Engineer: The target is cytochrome C from Sphingomonas, and the design is a 73-residue minibinder.

Target sequence: MTRGLPTIIMLLAGTAAVAGGINDVIATRQAHYREIGKAFKAINDQLKSDSPDLAVIRANAPVVERLARQQGKENWFPAGSQAGQGLQTSAKPAIWQNRADFEAKRADFLRAAAGYTAITGRGDVAAIGAATATIGKTCKGCHESYRDQDRS

Starting binder: SVEEIKSTLDEYKSKLEKLKEKLPPEEVDKVANKYFKELEKMVEEDGITVKIYLLLFDMMLAIDELMGFDDIF

Predicted complex (target, then binder):
């Protein structure tokens, strides 16, 4: 058995194979957002410091920019991957009901993250802070409308 | 704007209170205590700065970290 097997897999507590593909999409999407969140946490910890370690910031900014581009090219939110019916996700059905607005908010994130690697590479802590705050506003905007934190 | 910041803080207070239904209240209160007093003071004394937005973003990330970052979509 391999992680790449689309009929997957896995291993298996004998779960229904029918939902395996959509569960993989959800798990992959969640891994991407975890990677983004951890990169921002590392950057923000330095920006709060009296003497920021630019090496940490420079190591993490490309992760943010890469994943912002990837979410712009890939469909992380296919139909059927919404919260409900036993799926372990906080993606609201509203994403699919208001798809044009959701896509505009995804584009805002991509736009705000464009050039983040270059900005952090220059080492101007004030400019890095401003760029980071701008990106953070786009994260909040999408989370308010499309993330269900009251899923119970 | 100051109104937007205050609205965001109220939203985060509500989210943290609801998280106590599923998480140990002391873990939730650690996040709340870390951020709210400083943010409220900064809004009152300093007005809108980049520093306030960075701290709001850090608080958003801390709330997500309480949920293991796995509850993001």
């Amino acid at each position: 058995m391999t992680r790449g097997l689309p009929t997957i897999i896995m291993l298996l507590a004998g779960t229904a194979a029918v939902a395996g593909g959509i569960n993989d999409v959800i798990a992959t999407r969640q891994a991407h957002y975890r990677e983004i969140g951890k990169a921002f946490k590392a950057i923000n910890d330095q920006l709060k410091s009296d003497s920021p370690d630019l090496a940490v910031i420079r190591a993490n900014a490309p992760v943010v920019e890469r994943l912002a581009r990837q979410q712009g090219k890939e469909n992380w939110f296919p139909a059927g991957s919404q919260a409900g019916q036993g799926l372990q996700t906080s993606a609201k059905p509203a994403i699919w009901q208001n798809r044009a607005d959701f896509e505009a908010k995804r584009a805002d994130f991509l736009r705000a993250a464009a050039g983040y690697t270059a900005i952090t590479g220059r080492g101007d802590v004030a400019a890095i802070g401003a760029a980071t705050a701008t990106i953070g506003k786009t994260c909040k905007g999408c989370h308010e409308s499309y993330r269900d934190q009251d899923r119970s | 704007s100051v109104e937007e910041i205050k609205s965001t803080l109220d939203e985060y207070k509500s989210k943290l209170e609801k998280l106590k239904e599923k998480l140990p209240p002391e873990e939730v209160d650690k996040v709340a205590n870390k951020y709210f007093k400083e943010l409220e003071k900064m809004v009152e004394e300093d007005g809108i700065t980049v520093k306030i937005y960075l701290l709001l973003f850090d608080m958003m990330l801390a709330i997500d970290e309480l949920m293991g970052f796995d509850d993001i979509f």

What does the site look like?

Analyst: It is mostly helical. Target F40 lies beside the binder's third helix, with basic K48, K140 and R147 around the interface, while the binder's tail reaches target Y33, F77 and Y146. All structures and binding effects here are predictions, not measurements. Each mutant is compared with the template, the best design so far.

Engineer: How would you characterise the impact of M60->E/L61->F/M67->Q/D70->N on the bound state?

Analyst: It is predicted to be stabilised, and this becomes the template. Binder F61 spans target F40 and K41, where leucine reached only F40. E60 gives up methionine's packing, Q67 remains peripheral, and N70 loses a salt bridge to target R34. The broader ring may help, but no mutation is isolated.

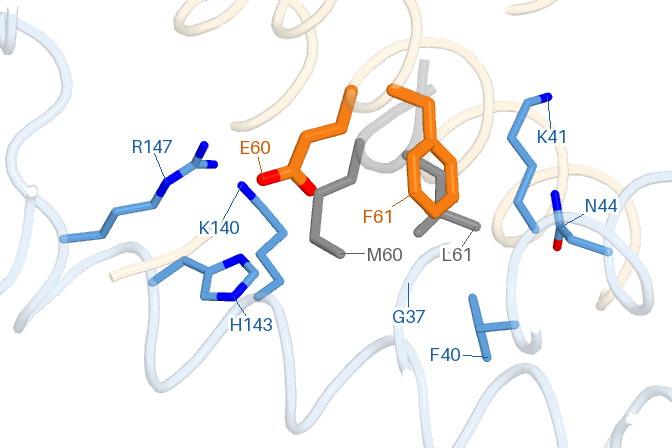
L61->F and M60->E near target F40, K41 and R147, with old side chains gray, new ones orange and target residues blue. Only one of the repeated predictions is pictured each time, with dashes for its possible hydrogen bonds; the text counts only contacts that most of the models share.

Engineer: Say we put in V50->L/E60->F/D64->E/F69->A. Gain, loss, or no real change?

Analyst: A large predicted loss. Binder L50, F60 and E64 add contacts, but A69 surrenders packing against target Q149 and R151. The pose shifts, and the first helix's T8 and E11 let go of target K140, which may outweigh the local gains.

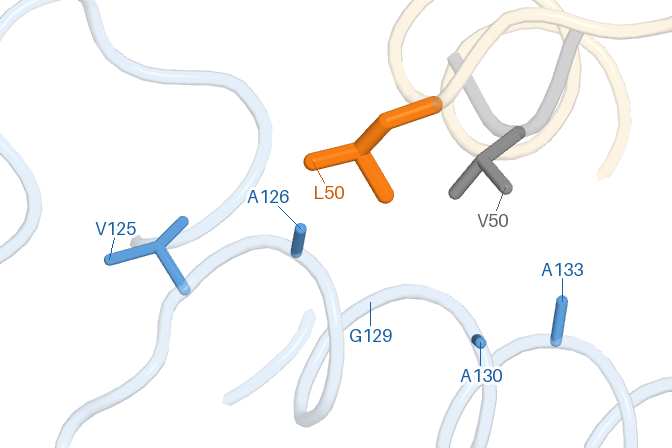
V50->L near target V125 and G129.

Engineer: If L54->I/F57->L/F61->L/D71->E were made, would binding suffer?

Analyst: Yes, predicted binding suffers badly, with no reliable placement. In the template, binder F57 and F61 both cover target F40, and L54 rests against N44, L47 and T132. Shrinking both rings plausibly weakens this core.

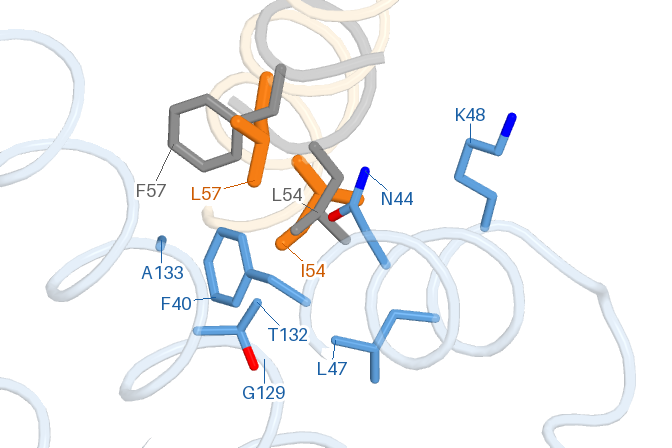
L54->I and F57->L near target F40, N44 and L47.

Engineer: Give a verdict on V50->I/L54->I/D58->Q/D64->N: tighter, looser, or the same?

Analyst: Much looser in the prediction, and the pose is uncertain. Neutral amides cannot keep the salt bridges from binder D58 to target K41 and K48, or D64 to R147. The isoleucines could also disturb packing.

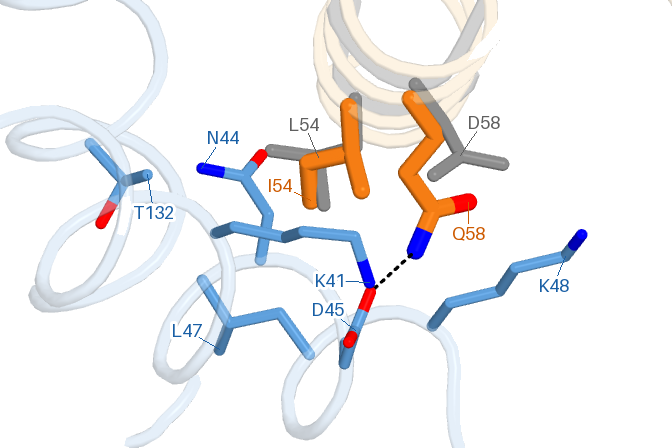
L54->I and D58->Q near target K41, L47 and K48.

Engineer: What does D46->E/M59->F/F61->M/Q67->M do to the bound state?

Analyst: It is strongly destabilised in the model. Binder positions 46 and 59 stay off the target, and 67 only grazes it. M61 loses the ring's hold on target F40 and K41, making it the likeliest cause.

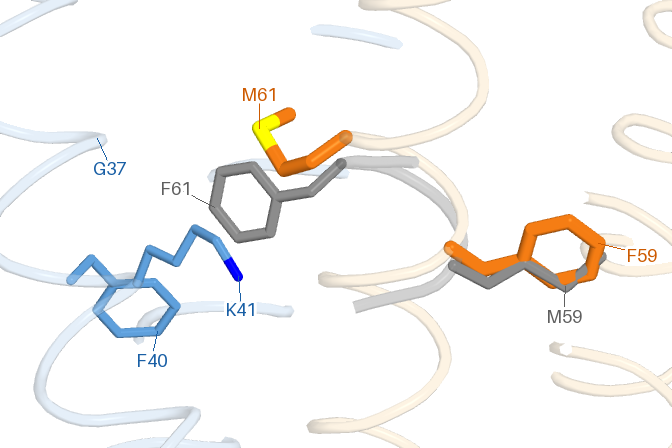
F61->M and M59->F, with target G37, F40 and K41.

Engineer: Suppose we introduce T8->E/E11->T/F61->E/D71->Y. Gain, loss, or neither?

Analyst: A large predicted loss, without a trustworthy pose. Binder E11's salt bridge to target K140 is removed, and a charge replaces the ring against target F40. Either could be costly.

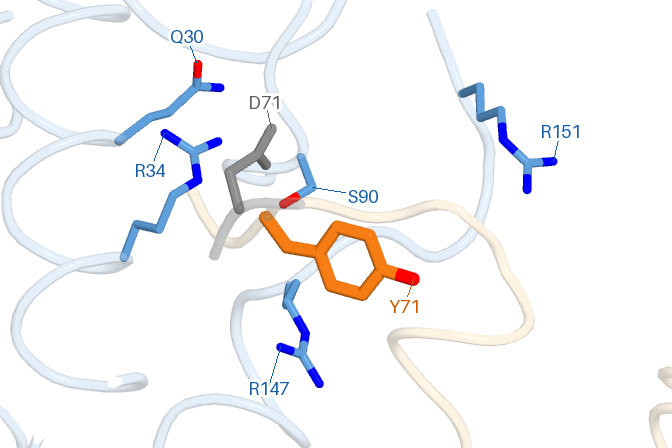
D71->Y near target Q30, S90 and R151.

Engineer: Would binding suffer with F69->R?

Analyst: No, it is predicted to improve, and this becomes the template. In the binder's tail, phenylalanine rested against target Q149 and R151. Arginine keeps the R151 contact and hydrogen-bonds to S90 and the D148 backbone. A long donor seems to suit these loops, despite target R147's positive charge nearby.

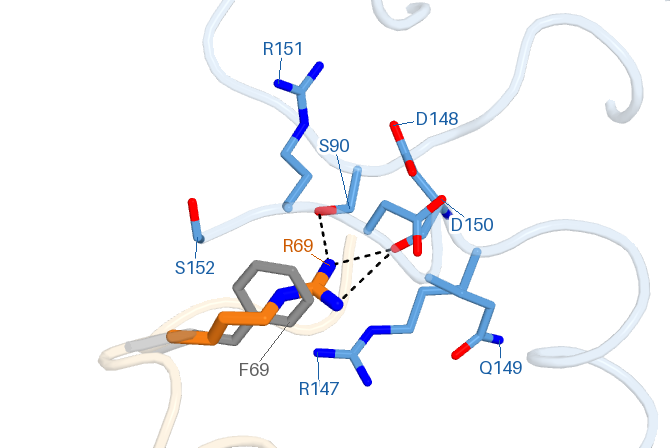
F69->R near target S90, D148 and R151.

Engineer: Tighter, looser, or the same with Y53->F/Q67->R?

Analyst: Much looser, by prediction. Binder F53 still meets target K137, and R67 gains a hydrogen bond to the Q149 backbone. Binder N70's backbone bond to target R34 disappears, but the contacts hardly explain so large a drop.

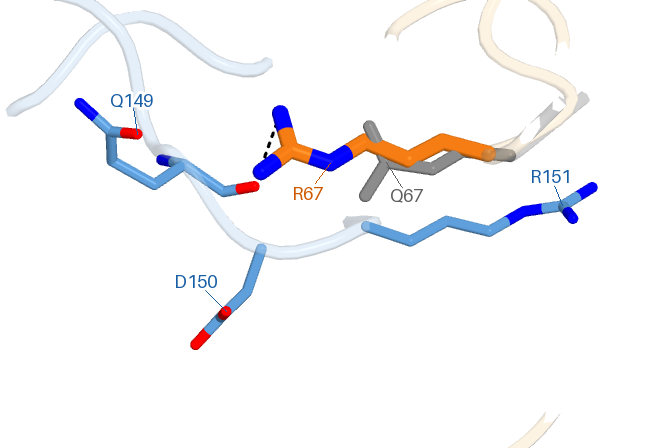
Q67->R near target Q149, D150 and R151.

Engineer: How does I48->G/Y53->F/R69->F/F73->I affect the bound state?

Analyst: It is predicted to be greatly destabilised. Binder R69's hydrogen bonds vanish, and I73 reaches less of the pocket than phenylalanine, losing target A91, H143 and Y146. Both plausibly matter. Position 48 remains off the interface, and 53 keeps its contact.

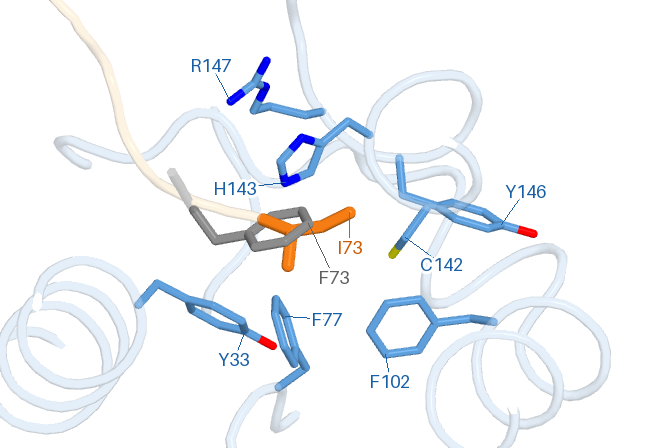
F73->I near target Y33, F77 and Y146.

Engineer: Say we make M59->F alone. Gain, loss, or no real change?

Analyst: No real change is predicted, so the template stays. Neither side chain engages the target, suggesting that this mutation contributed little to the earlier loss alongside F61->M.

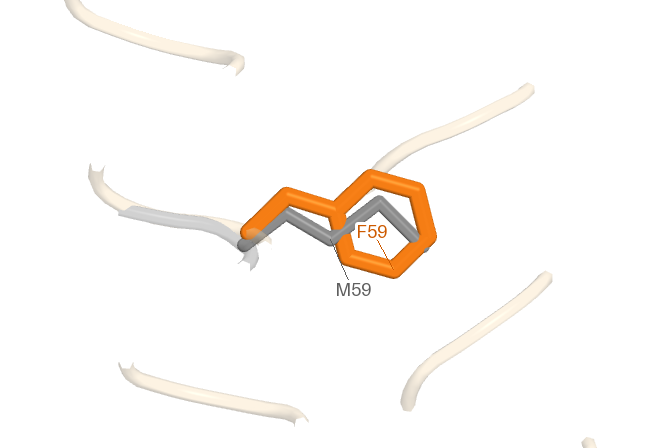
M59->F, with no target residue near enough to draw.

Engineer: If E60->N/N70->Q/D71->Y/F73->L were made, would binding suffer?

Analyst: Yes, heavily, according to the model. Binder N60 loses glutamate's links to target H143 and R147, and Q70 detaches from R34. Y71 swaps hydrogen bonds for packing against target Q88 and T89, while L73 falls short of H143 and Y146. The blame cannot be apportioned.

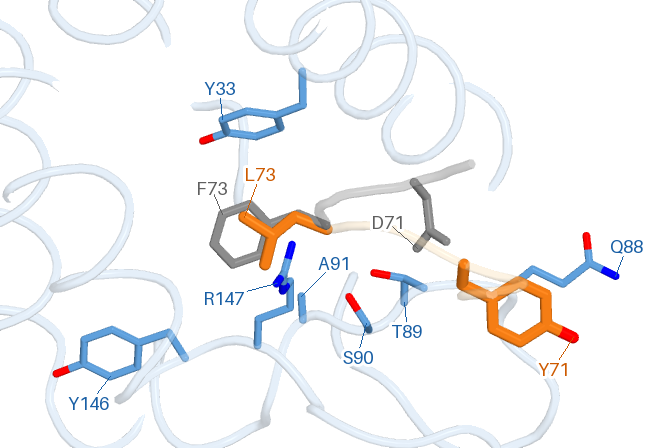
F73->L and D71->Y near target Y33, T89 and Y146.

Engineer: Your verdict on T8->D/F57->N/N70->D/I72->E?

Analyst: About the same predicted binding, and the template stays. Binder D8, D70 and E72 form salt bridges with target K140, R34 and R29, respectively. N57 keeps F40 and hydrogen-bonds to N44, but leaves A133, G136 and K137. The polar gains may offset lost packing.

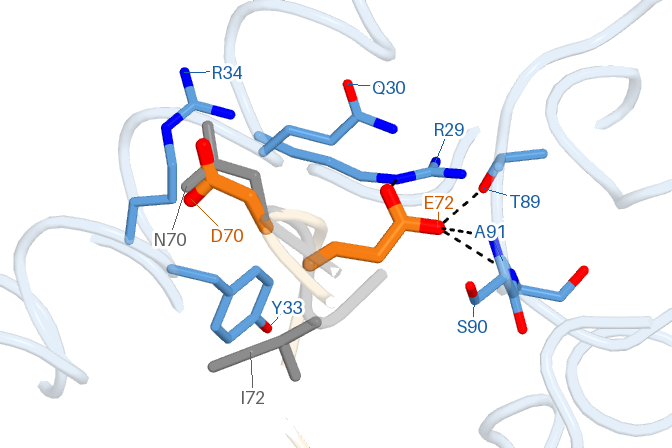
I72->E and N70->D near target R29, R34 and T89.

Engineer: How would you characterise the bound state with E60->P?

Analyst: Destabilised, in the prediction. The binder loses a hydrogen bond to target H143 and a salt bridge to R147. Proline also lacks the backbone NH a helix needs, so distortion may contribute.

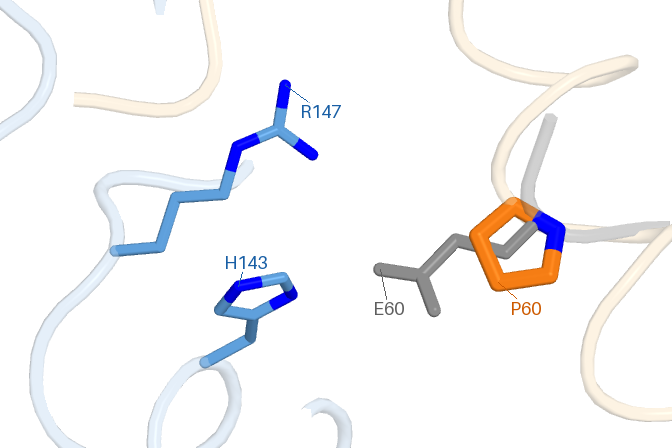
E60->P near target H143 and R147.

Engineer: Say we introduce L55->N/Q67->R. Gain, loss, or neither?

Analyst: A predicted loss. Binder N55 moves against target K48 and R67 bonds to the Q149 backbone, while E60 loses its bond to H143. The cause is unclear, though both mutants carrying R67 fare worse.

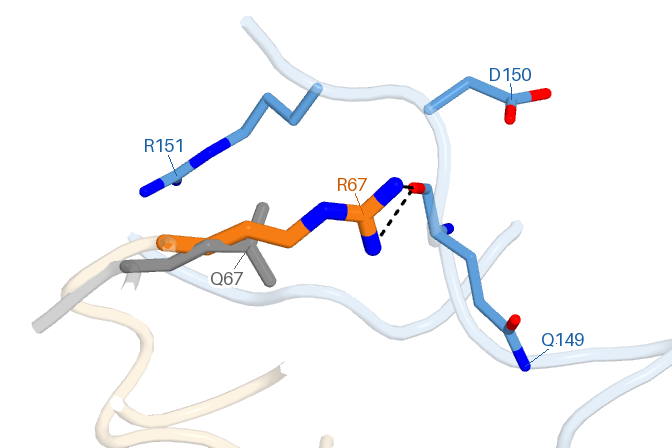
Q67->R beside target Q149, D150 and R151.

Engineer: Would F57->H hurt binding?

Analyst: Yes, a steep decline is predicted. Histidine keeps target F40 but loses A133, G136 and K137, and binder F61 slips off F40. It probably fills this surface poorly. Asparagine lost similar packing, but had a bond to target N44 and accompanying salt bridges that may have compensated.

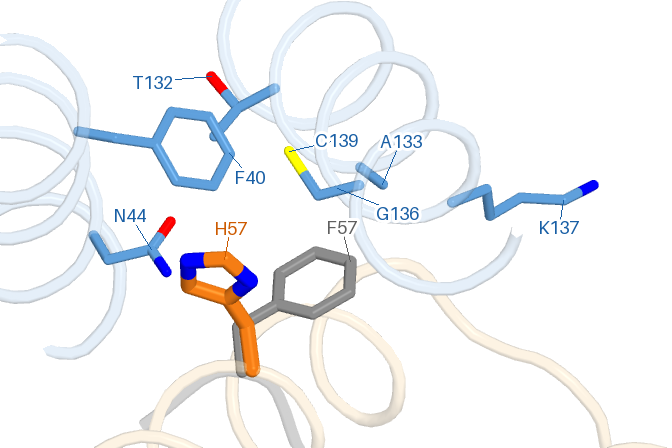
F57->H near target F40, A133 and G136.

Engineer: Tighter, looser, or the same for Y53->N/E60->A/N70->M/I72->F?

Analyst: Far looser, as modelled. Binder N53 and M70 only skim the target, A60 drops its polar links, and F72 trades target H143 for G37. Binder F61 also leaves target F40, so the damage looks widespread.

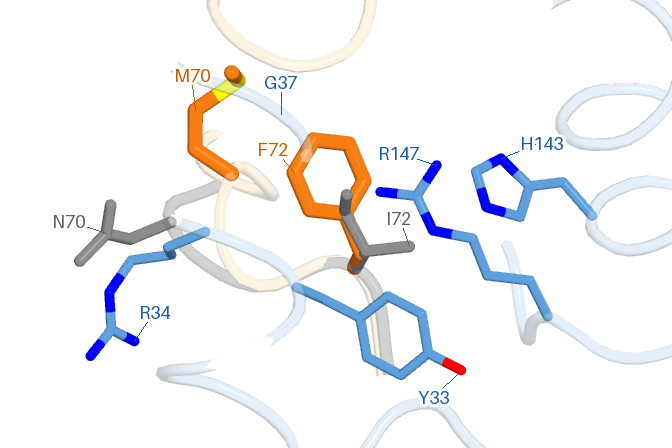
I72->F and N70->M near target Y33, R34 and G37.

Engineer: What impact does K15->R/I48->A have on the bound state?

Analyst: It is predicted to be stabilised, giving a new template. Lysine bonded to the backbone of target Q149; binder R15 both hydrogen-bonds to that residue and lies against it. Binder E11, Q67 and R69 gain bonds to Q149 too. This network may explain the gain, although A48, away from the target, could act indirectly.

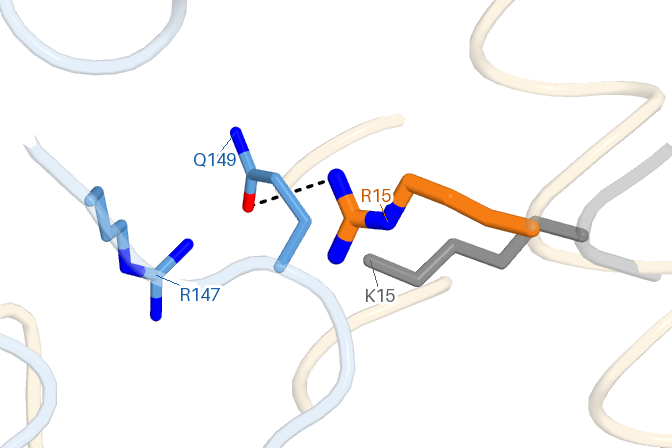
K15->R near target R147 and Q149.

Engineer: Suppose we make D58->F/E60->K/D71->E/I72->V. Gain, loss, or no real change?

Analyst: A large predicted loss, with no dependable pose. Binder D58's salt bridge to target K48 is removed, and lysine replaces an acid paired with R147, inviting repulsion. The tail mutations may also upset its fit.

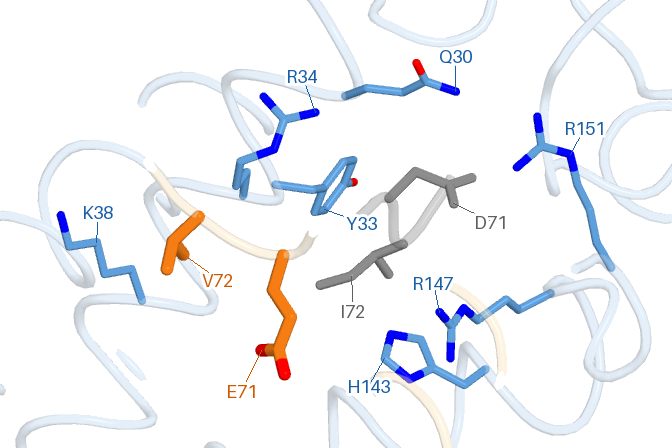
I72->V and D71->E overlaid on the template's pose, near target Y33, R147 and R151.

Engineer: If F57->Y/N70->D were made, would binding suffer?

Analyst: No, it is predicted to hold steady, so the template stays. Binder Y57 still covers target F40 and adds backbone bonds at A133 and K137, and D70 pairs with R34. Losing binder E60's salt bridge to R147 may cancel those gains.

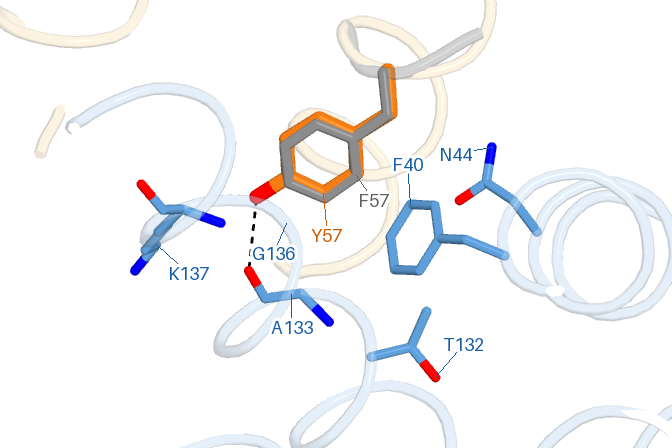
F57->Y near target F40, A133 and K137.

Engineer: Which design is best overall?

Analyst: The one carrying K15->R/I48->A/M60->E/L61->F/M67->Q/F69->R/D70->N. It is predicted to bind far better than the start, with a confidently modelled interface.

Final binder: SVEEIKSTLDEYKSRLEKLKEKLPPEEVDKVANKYFKELEKMVEEDGATVKIYLLLFDMEFAIDELQGRNDIF

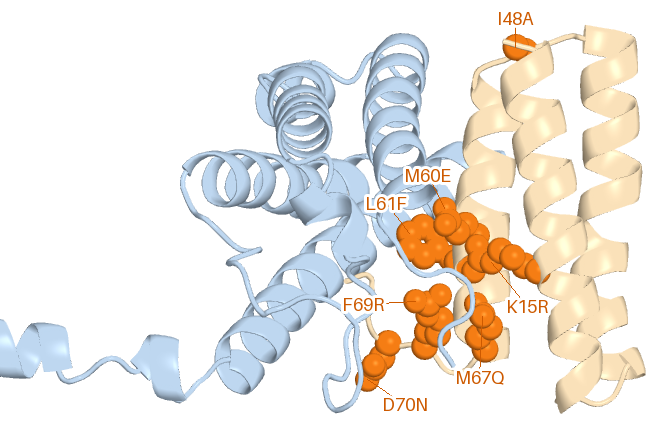
The final complex, with the target pale blue, the binder pale orange and mutated side chains as orange spheres.

Engineer: So what does this target want from a binder?

Analyst: The predictions favor a hydrophobic core around target F40, built from binder L54, F57 and F61, plus F73 in the pocket lined by target Y33, F77 and Y146. Tyrosine at 57, and even asparagine, is tolerated alongside other mutations.

Around that core, they favor acids facing basic target residues: binder E11 at K140, D58 at K48, E60 and D64 at R147, and D71 at R151. Binder R69, and probably R15, supply useful hydrogen bonds to the target's terminal loop.

Avoid histidine at binder position 57 and proline at 60. Replacing F61 or F73, removing the acids at 58 and 64, or placing arginine at 67 also looks unfavorable, though that evidence comes from combined mutations. Extra contacts alone do not ensure better predicted binding.